The binder, an antibody Fv, covers a mostly helical surface of the HigA family addiction module antidote protein from Lactobacillaceae. The patch includes an acidic stretch of helix, a short loop and neighbouring hydrophobic side chains.

The target sequence is: MRKIPTTKIGEVLTDEFMKPLGISEDSLATKLNIPTDKVKSILQDNLVITPDLSARLGRLFGVSRNYFLKLQEDIIRRKTTDQL

The starting design is: VH: EVQLVESGPALVKPTQTLTLTCSFSGFSLSTSGVQVSWIRQPPGKALEWLALIYIGRRKTYITYSSSLKTRLTISKDTSKSQVVLTMTNMDPVDTATYYCARPDLKNFSSEQAFDLWGRGTLVTVSS VL: QPVLTQPPSASGTPGQRVTISCSGSSSIIGDNPVSWYQQVPGTAPKLLIYGNNKRPSGVPDRFSGSKSATSASLAISGLQSEDEADYYCAAKPGILTQERVFGGGTKLTVL

Here is the predicted structure of the unmutated complex.
Amino acid sequence: MRKIPTTKIGEVLTDEFMKPLGISEDSLATKLNIPTDKVKSILQDNLVITPDLSARLGRLFGVSRNYFLKLQEDIIRRKTTDQL
Amino acid sequence: EVQLVESGPALVKPTQTLTLTCSFSGFSLSTSGVQVSWIRQPPGKALEWLALIYIGRRKTYITYSSSLKTRLTISKDTSKSQVVLTMTNMDPVDTATYYCARPDLKNFSSEQAFDLWGRGTLVTVSS
Amino acid sequence: QPVLTQPPSASGTPGQRVTISCSGSSSIIGDNPVSWYQQVPGTAPKLLIYGNNKRPSGVPDRFSGSKSATSASLAISGLQSEDEADYYCAAKPGILTQERVFGGGTKLTVL
């Protein structure tokens, strides 16, 4: 069985949002009103995206409030399917 | 070594369309997350940012100067490792040195700054 | 209208410290990182400062940057004759755009 590379939240946030807009980790932390260490954890995929965080990210980036939650759910679902 | 080289006509007549090419060496335009801006400088005047193309893993992002957006088109040619800028309806006030420049993508802070520049190409728009 | 304003000229003698200012609105300078470029006449700009106060590799530590809510500053200590150049500040006019605004430039003369 050939595994397809799994998209990660940190990659999407970095490559589809932060880099295209030129947003630094510090600027993102300020705009989300969270510590920079928490932003680093999100980008390293070491933090579970909460509904509140997804809503803040959606408001900031002009996507739906559930965009990052749905992305996270899809990633979890793919990992579960690959293990089966 | 990574290099950017601008190419295009040295002379353009008013109303013509300018086409400029930024060629890369030392890396590929593939899924590496390449970002290129065009910046111009009229003789003796300030730098003016024109357009940016960011080549993401899933899609390409484009931003234009809000004052010039109706005249600008930026695109990529991945097979040739080139970024192309087109500017319509050229006028003598558009005479400038045109640069392509790239932010360092290895550091998020520097993504808002241009650390690699081409040498520039002078475009003169004569009546 | 978001504008970055620099003095058109500055001067100093070798060994002195010179400061070049860049003024703008808090929505530009306050909200976005400021970068500084050096341009020797006839050459492409060279990045001196990014992220308000960080130096890329190869830029001497006698170049430094700082900012407040409405002003950014480039400082050059131990001024040398090769520092004679044009200096530009730049920033984004908003957080959600890759558009850039450059200051009008400052011509630094080393006396």

All structures and binding outcomes described here come from computation, not measurement. Residues are numbered sequentially along each chain rather than by an antibody scheme, and those without a VH or VL label belong to the target. Each mutant is made from, and compared with, the baseline, meaning the best design so far.

The first mutant changes VH glutamate 111, which has no steady target contact, to tyrosine. The prediction is a large gain for binding, and this mutant becomes the baseline. The tyrosine rests against Met18, Lys19 and Gly22, while VH Phe108 trades Lys19 for Leu43. The ring probably buries surface that the charged glutamate leaves uncovered.

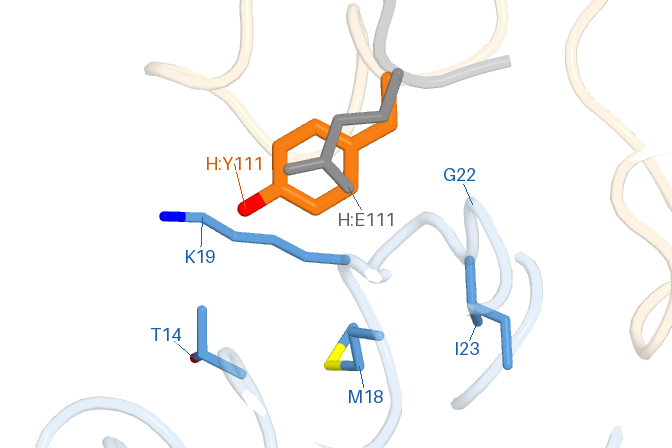
VH glutamate 111 (gray) to tyrosine (orange), with target residues including Met18, Lys19 and Gly22 in blue. Each close-up shows one of several predicted models, with close polar atoms joined by dashes; the text goes by what most predictions agree on, which may be fewer bonds.

The next mutant combines VH arginine 57 to isoleucine with VH phenylalanine 108 to tyrosine. The arginine forms salt bridges with Glu11 and Asp15, and the phenylalanine touches Thr14, Met18, Ser24, Glu25 and Leu43. The computed verdict is strongly detrimental. The isoleucine meets Asp15 through packing and a backbone hydrogen bond, while the tyrosine hydrogen-bonds to Thr14 and leaves Ser24. Lost charge pairing is a plausible cost, although both mutations may contribute.

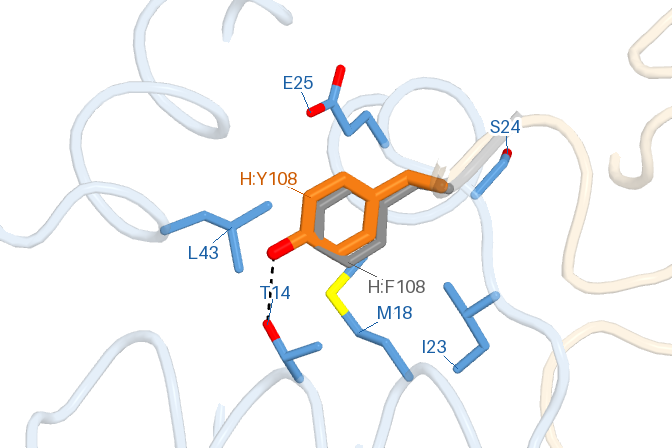
VH phenylalanine 108 to tyrosine, with Thr14, Met18, Glu25 and Leu43.

VH leucine 105 to glutamine is paired with VL leucine 96 to phenylalanine. The former leucine grazes Lys19, and the latter lies against Phe61. So edited, the binder is expected to bind much less strongly. The glutamine finds no steady partner, and although the phenylalanine reaches Ile23, Leu60 and Phe61, VH Tyr111 loses Met18 and Gly22 and VH Arg57 loses Asp15. Either mutation might unsettle the VH contacts.

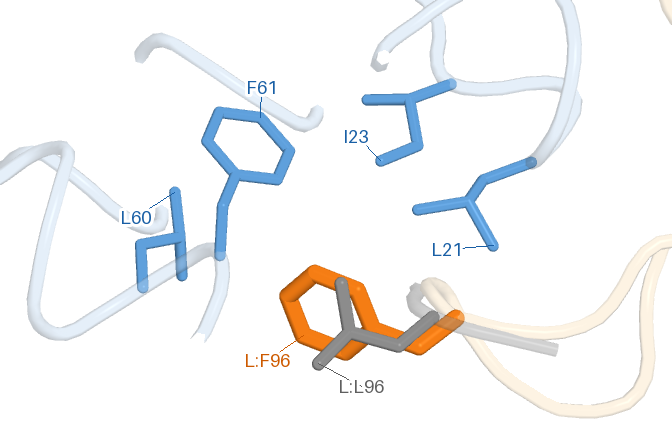
VL leucine 96 to phenylalanine, with Ile23, Leu60 and Phe61.

VH phenylalanine 108 to tyrosine is now made alone, adding a hydroxyl to the ring that lies among Thr14, Met18, Ser24, Glu25 and Leu43. The modelled hold on the target loosens. Again a hydrogen bond to Thr14 appears and the Ser24 contact disappears. In this setting, the bond may not repay the cost of stripping water from the hydroxyl.

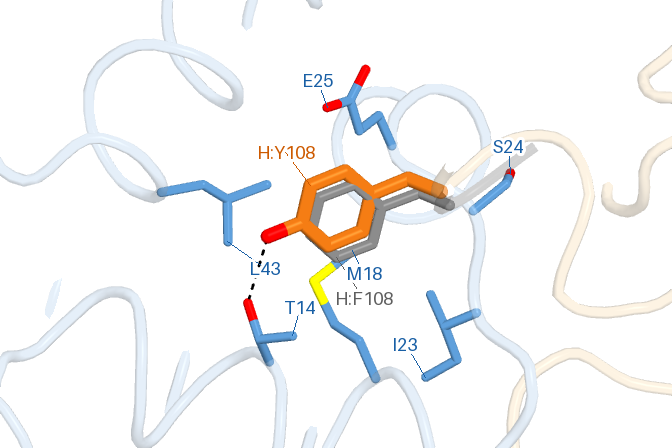
VH phenylalanine 108 to tyrosine, with Thr14, Ser24 and Glu25.

VH tyrosine 111 to tryptophan enlarges the ring covering Met18, Lys19 and Gly22. The predicted affinity is severely compromised. Tryptophan keeps Met18 and Lys19 but touches Thr14 instead of Gly22, suggesting that this site rewards the shape of tyrosine more than aromatic bulk.

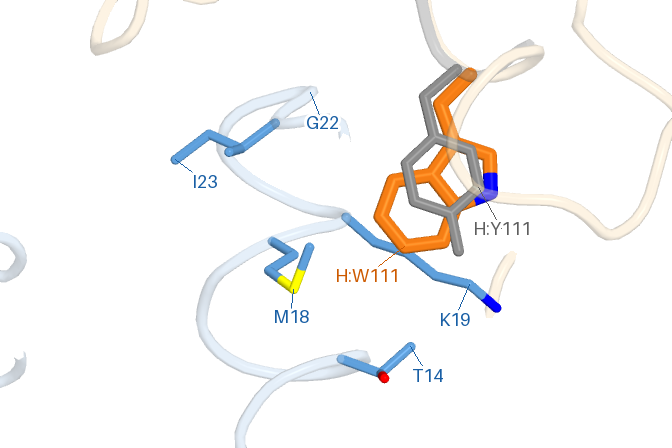
VH tyrosine 111 to tryptophan, with Thr14, Met18, Lys19 and Gly22.

VH arginine 57 to isoleucine, on its own, replaces the CDR-H2 partner of Glu11 and Asp15. This amounts to a large predicted loss for binding. No reliable bound arrangement emerges, so new contacts cannot be assigned, but the missing salt bridges are a likely cost on this baseline.

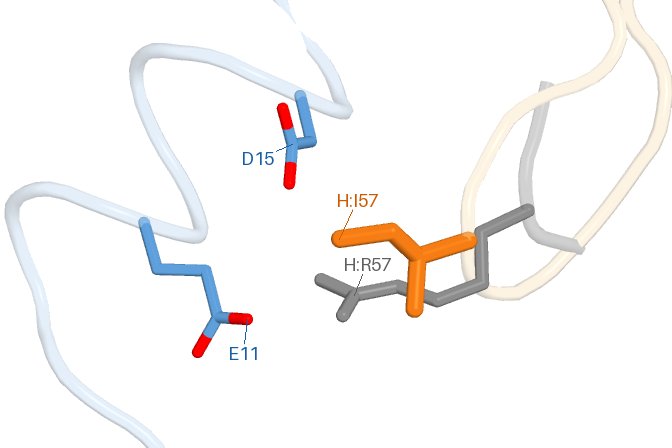
VH arginine 57 to isoleucine, with Glu11 and Asp15.

In CDR-H3, VH phenylalanine 108 to tyrosine is joined by VH serine 109 to aspartate. The phenylalanine occupies its site between Thr14 and Leu43, and the serine only brushes Ser24. The computed verdict is beneficial, and both mutations enter the baseline. The tyrosine hydrogen-bonds to Thr14 while keeping Ser24, the aspartate lightly touches Ser24 and Glu25, and VL Leu96 loses Phe61. Since the tyrosine alone is unfavourable, the aspartate makes the difference in this pair. Its faint contacts do not explain why, though it may help position the loop.

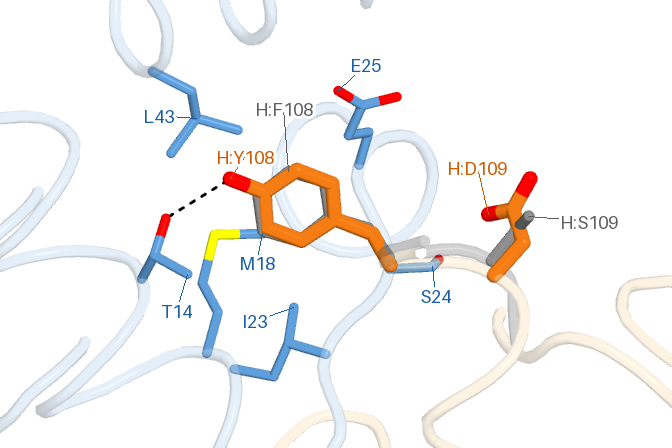
VH phenylalanine 108 to tyrosine and VH serine 109 to aspartate, with Thr14, Ser24 and Glu25.

VH arginine 57 to isoleucine is next combined with VH lysine 59 to arginine. In this baseline VH Arg57 pairs only with Glu11, and the lysine has no steady contact. The mutant is expected to bind about as strongly, and the baseline stands. The isoleucine rests on Asp15, the new arginine grazes Glu16, and VL Ile95 gains Thr30. The new arginine may compensate near the acidic patch, or VH Arg57 may matter less once its Asp15 bridge is absent.

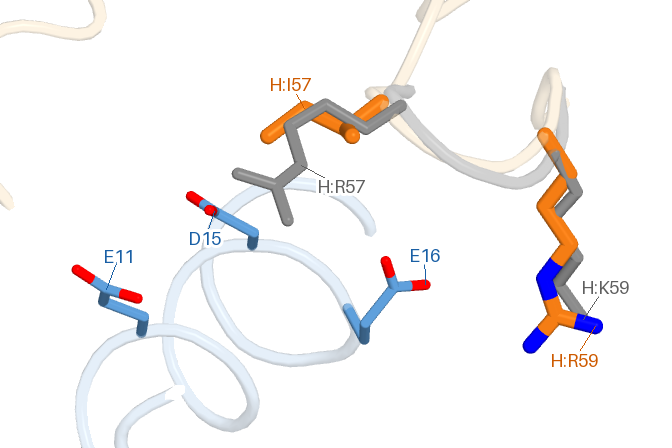
VH arginine 57 to isoleucine and VH lysine 59 to arginine, with Glu11, Asp15 and Glu16.

Another mutant carries VH tyrosine 54 to tryptophan and VH leucine 105 to isoleucine. The tyrosine lies over Lys19 and Pro20, while the leucine just reaches Lys19. The predicted hold loosens sharply, and the complex cannot be modelled with confidence. Crowding by the larger ring is one possible cause, and distortion of CDR-H3 by the β-branched isoleucine is another.

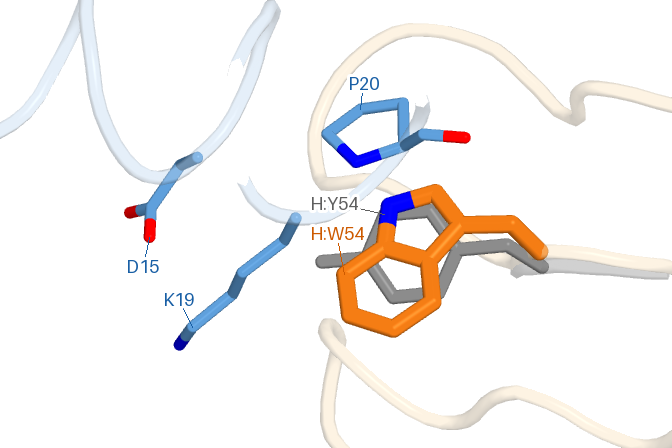
VH tyrosine 54 to tryptophan, laid onto the baseline pose, with Asp15, Lys19 and Pro20.

VH tyrosine 108 to phenylalanine and VH tyrosine 111 to glutamate restore two starting residues. The first tyrosine hydrogen-bonds to Thr14 amid broad packing, and the second covers Met18, Lys19 and Gly22. Together the mutations give a far lower computed affinity, with no dependable pose. VH Asp109 apparently cannot sustain the interface without these tyrosines, consistent with the earlier gain from VH Tyr111.

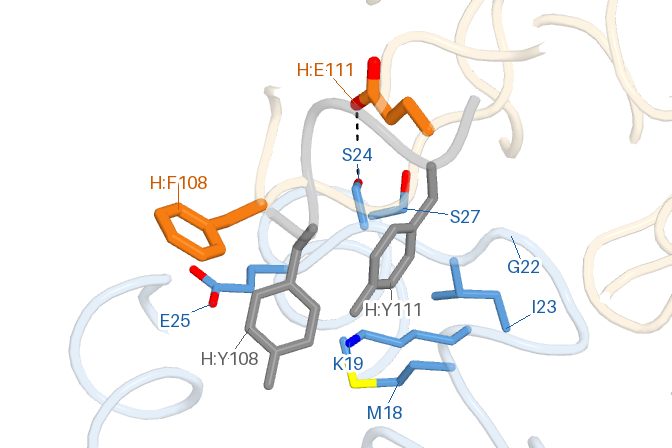
VH tyrosine 108 to phenylalanine and VH tyrosine 111 to glutamate, with Met18, Lys19, Gly22 and Ser24.

VH leucine 105 to proline accompanies VL aspartate 31 to serine. The leucine skims Lys19, and the aspartate makes a backbone hydrogen bond to Ser27. The modelled result is a large loss for binding, and the binder's placement is uncertain. Proline may restrict the CDR-H3 backbone, but its effect cannot be separated from that of the serine.

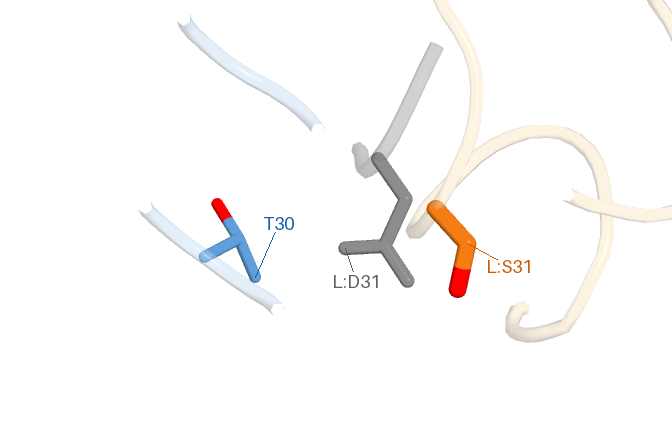
VL aspartate 31 to serine, with Thr30.

VH tyrosine 61 to alanine is made with VL isoleucine 95 to histidine. The tyrosine contacts Pro20, and the isoleucine sits against Ile23, Ser27 and Lys31. The pair is predicted to be highly detrimental. Alanine scarcely reaches Pro20, and histidine touches Lys31 and Leu60. VH Tyr54 and VH Lys59 gain hydrogen bonds to the target backbone, but contacts with Ser24 and Ser27 are lost elsewhere. Poorer hydrophobic packing at either mutated site could be responsible.

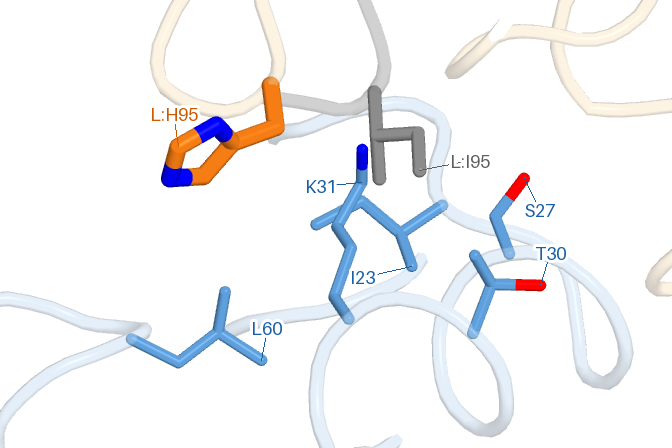
VL isoleucine 95 to histidine, with Ile23, Ser27, Lys31 and Leu60.

VL isoleucine 95 to glutamate alters the same CDR-L3 contact with Ile23, Ser27 and Lys31. This binder is expected to bind far less strongly, and it has no trustworthy pose. Although glutamate could in principle pair with Lys31, the site seems to prefer nonpolar packing.

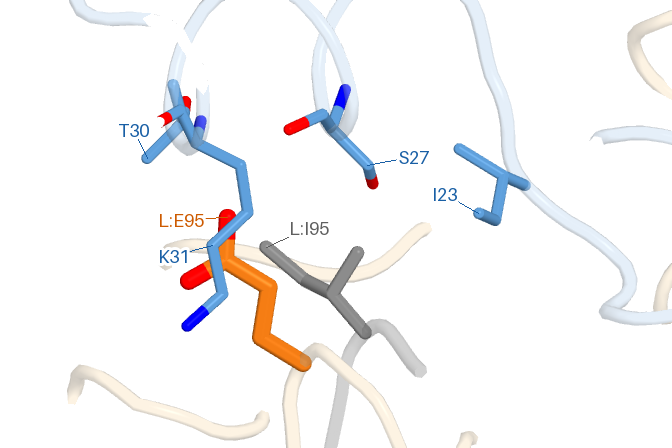
VL isoleucine 95 to glutamate, laid onto the baseline pose, with Ile23, Ser27 and Lys31.

VH glutamine 35 to glutamate and VH glutamine 112 to isoleucine replace residues that hydrogen-bond to the backbone of Lys19 and Gly22, respectively. The computed hold on the target loosens. The glutamate only brushes Lys19, and the isoleucine touches Gly22 without a hydrogen bond. VH Arg58 also loses its Glu16 salt bridge, and VL Gln98 its bond to Lys19. Neither new side chain normally donates a hydrogen bond, which may explain the decline.

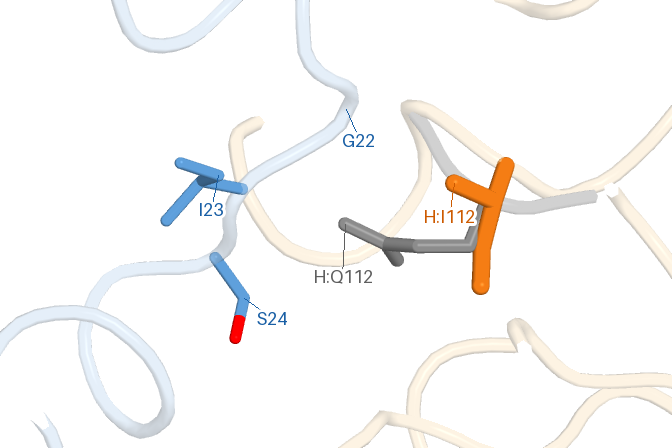
VH glutamine 112 to isoleucine, with Gly22, Ile23 and Ser24.

VL lysine 92 to methionine changes a residue that hydrogen-bonds to the backbone of Leu21 and Gly22. The mutation gives a greatly reduced predicted affinity, and the bound geometry is unresolved. Methionine has a similar reach but no amino group, so it probably leaves those backbone carbonyls without a partner.

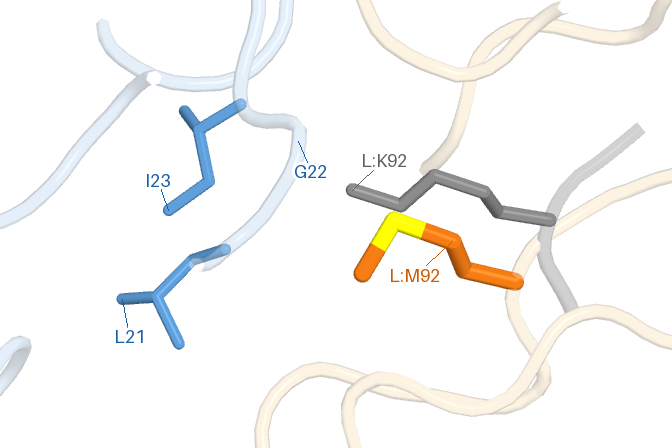
VL lysine 92 to methionine, with Leu21, Gly22 and Ile23.

VH tyrosine 54 to glutamate exchanges the ring over Lys19 and Pro20 for a carboxylate. The prediction is a large loss for binding, without a credible model of the complex. Lost ring packing and repulsion from nearby Asp15 are both plausible causes.

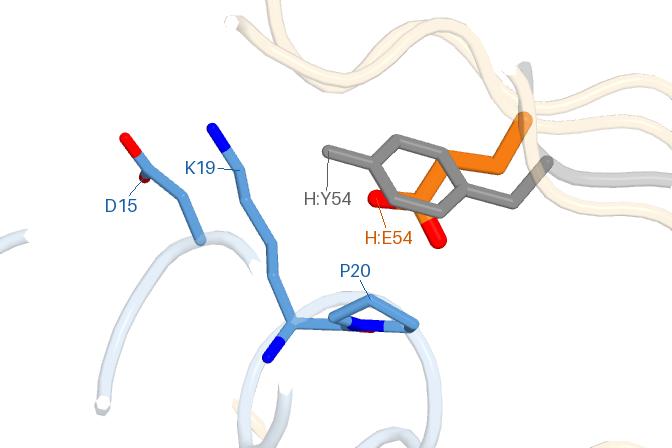
VH tyrosine 54 to glutamate, with Asp15, Lys19 and Pro20.

The best design overall carries VH phenylalanine 108 to tyrosine, VH serine 109 to aspartate and VH glutamate 111 to tyrosine. It is predicted to bind far better than the starting design, with moderate confidence in the modelled interface.

Its sequence is: VH: EVQLVESGPALVKPTQTLTLTCSFSGFSLSTSGVQVSWIRQPPGKALEWLALIYIGRRKTYITYSSSLKTRLTISKDTSKSQVVLTMTNMDPVDTATYYCARPDLKNYDSYQAFDLWGRGTLVTVSS VL: QPVLTQPPSASGTPGQRVTISCSGSSSIIGDNPVSWYQQVPGTAPKLLIYGNNKRPSGVPDRFSGSKSATSASLAISGLQSEDEADYYCAAKPGILTQERVFGGGTKLTVL

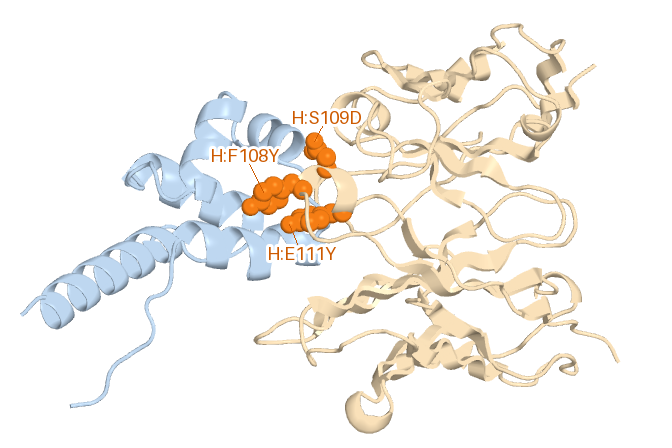
The final complex, with the target in pale blue, the binder in pale orange and side chains that differ from the start as orange spheres.

Against this target, the predictions favour a binder that surrounds the segment from Met18 to Gly22 with well-fitted rings and hydrogen-bond donors. VH Tyr111, VH Tyr54 and VH Tyr61 supply the rings, and VH Tyr108 extends the cover to Thr14 and Leu43, improving on phenylalanine only when introduced with VH Asp109. VL Lys92, VL Gln98, VH Gln35 and VH Gln112 bond to the target backbone, with the most direct evidence for VL Lys92. On the flanks, the predictions favour positive charge in CDR-H2 facing Glu11, Asp15 and Glu16, and aliphatic side chains at VL positions 95 and 96 facing Ile23 and Leu60.

They disfavour glutamate at VH positions 54 and 111 or VL position 95, tryptophan at VH position 111, and the removal of donors to the target backbone. Larger side chains at VH position 54 or VL position 96, and replacements of VH Leu105, also warrant caution, although that evidence comes only from paired mutations.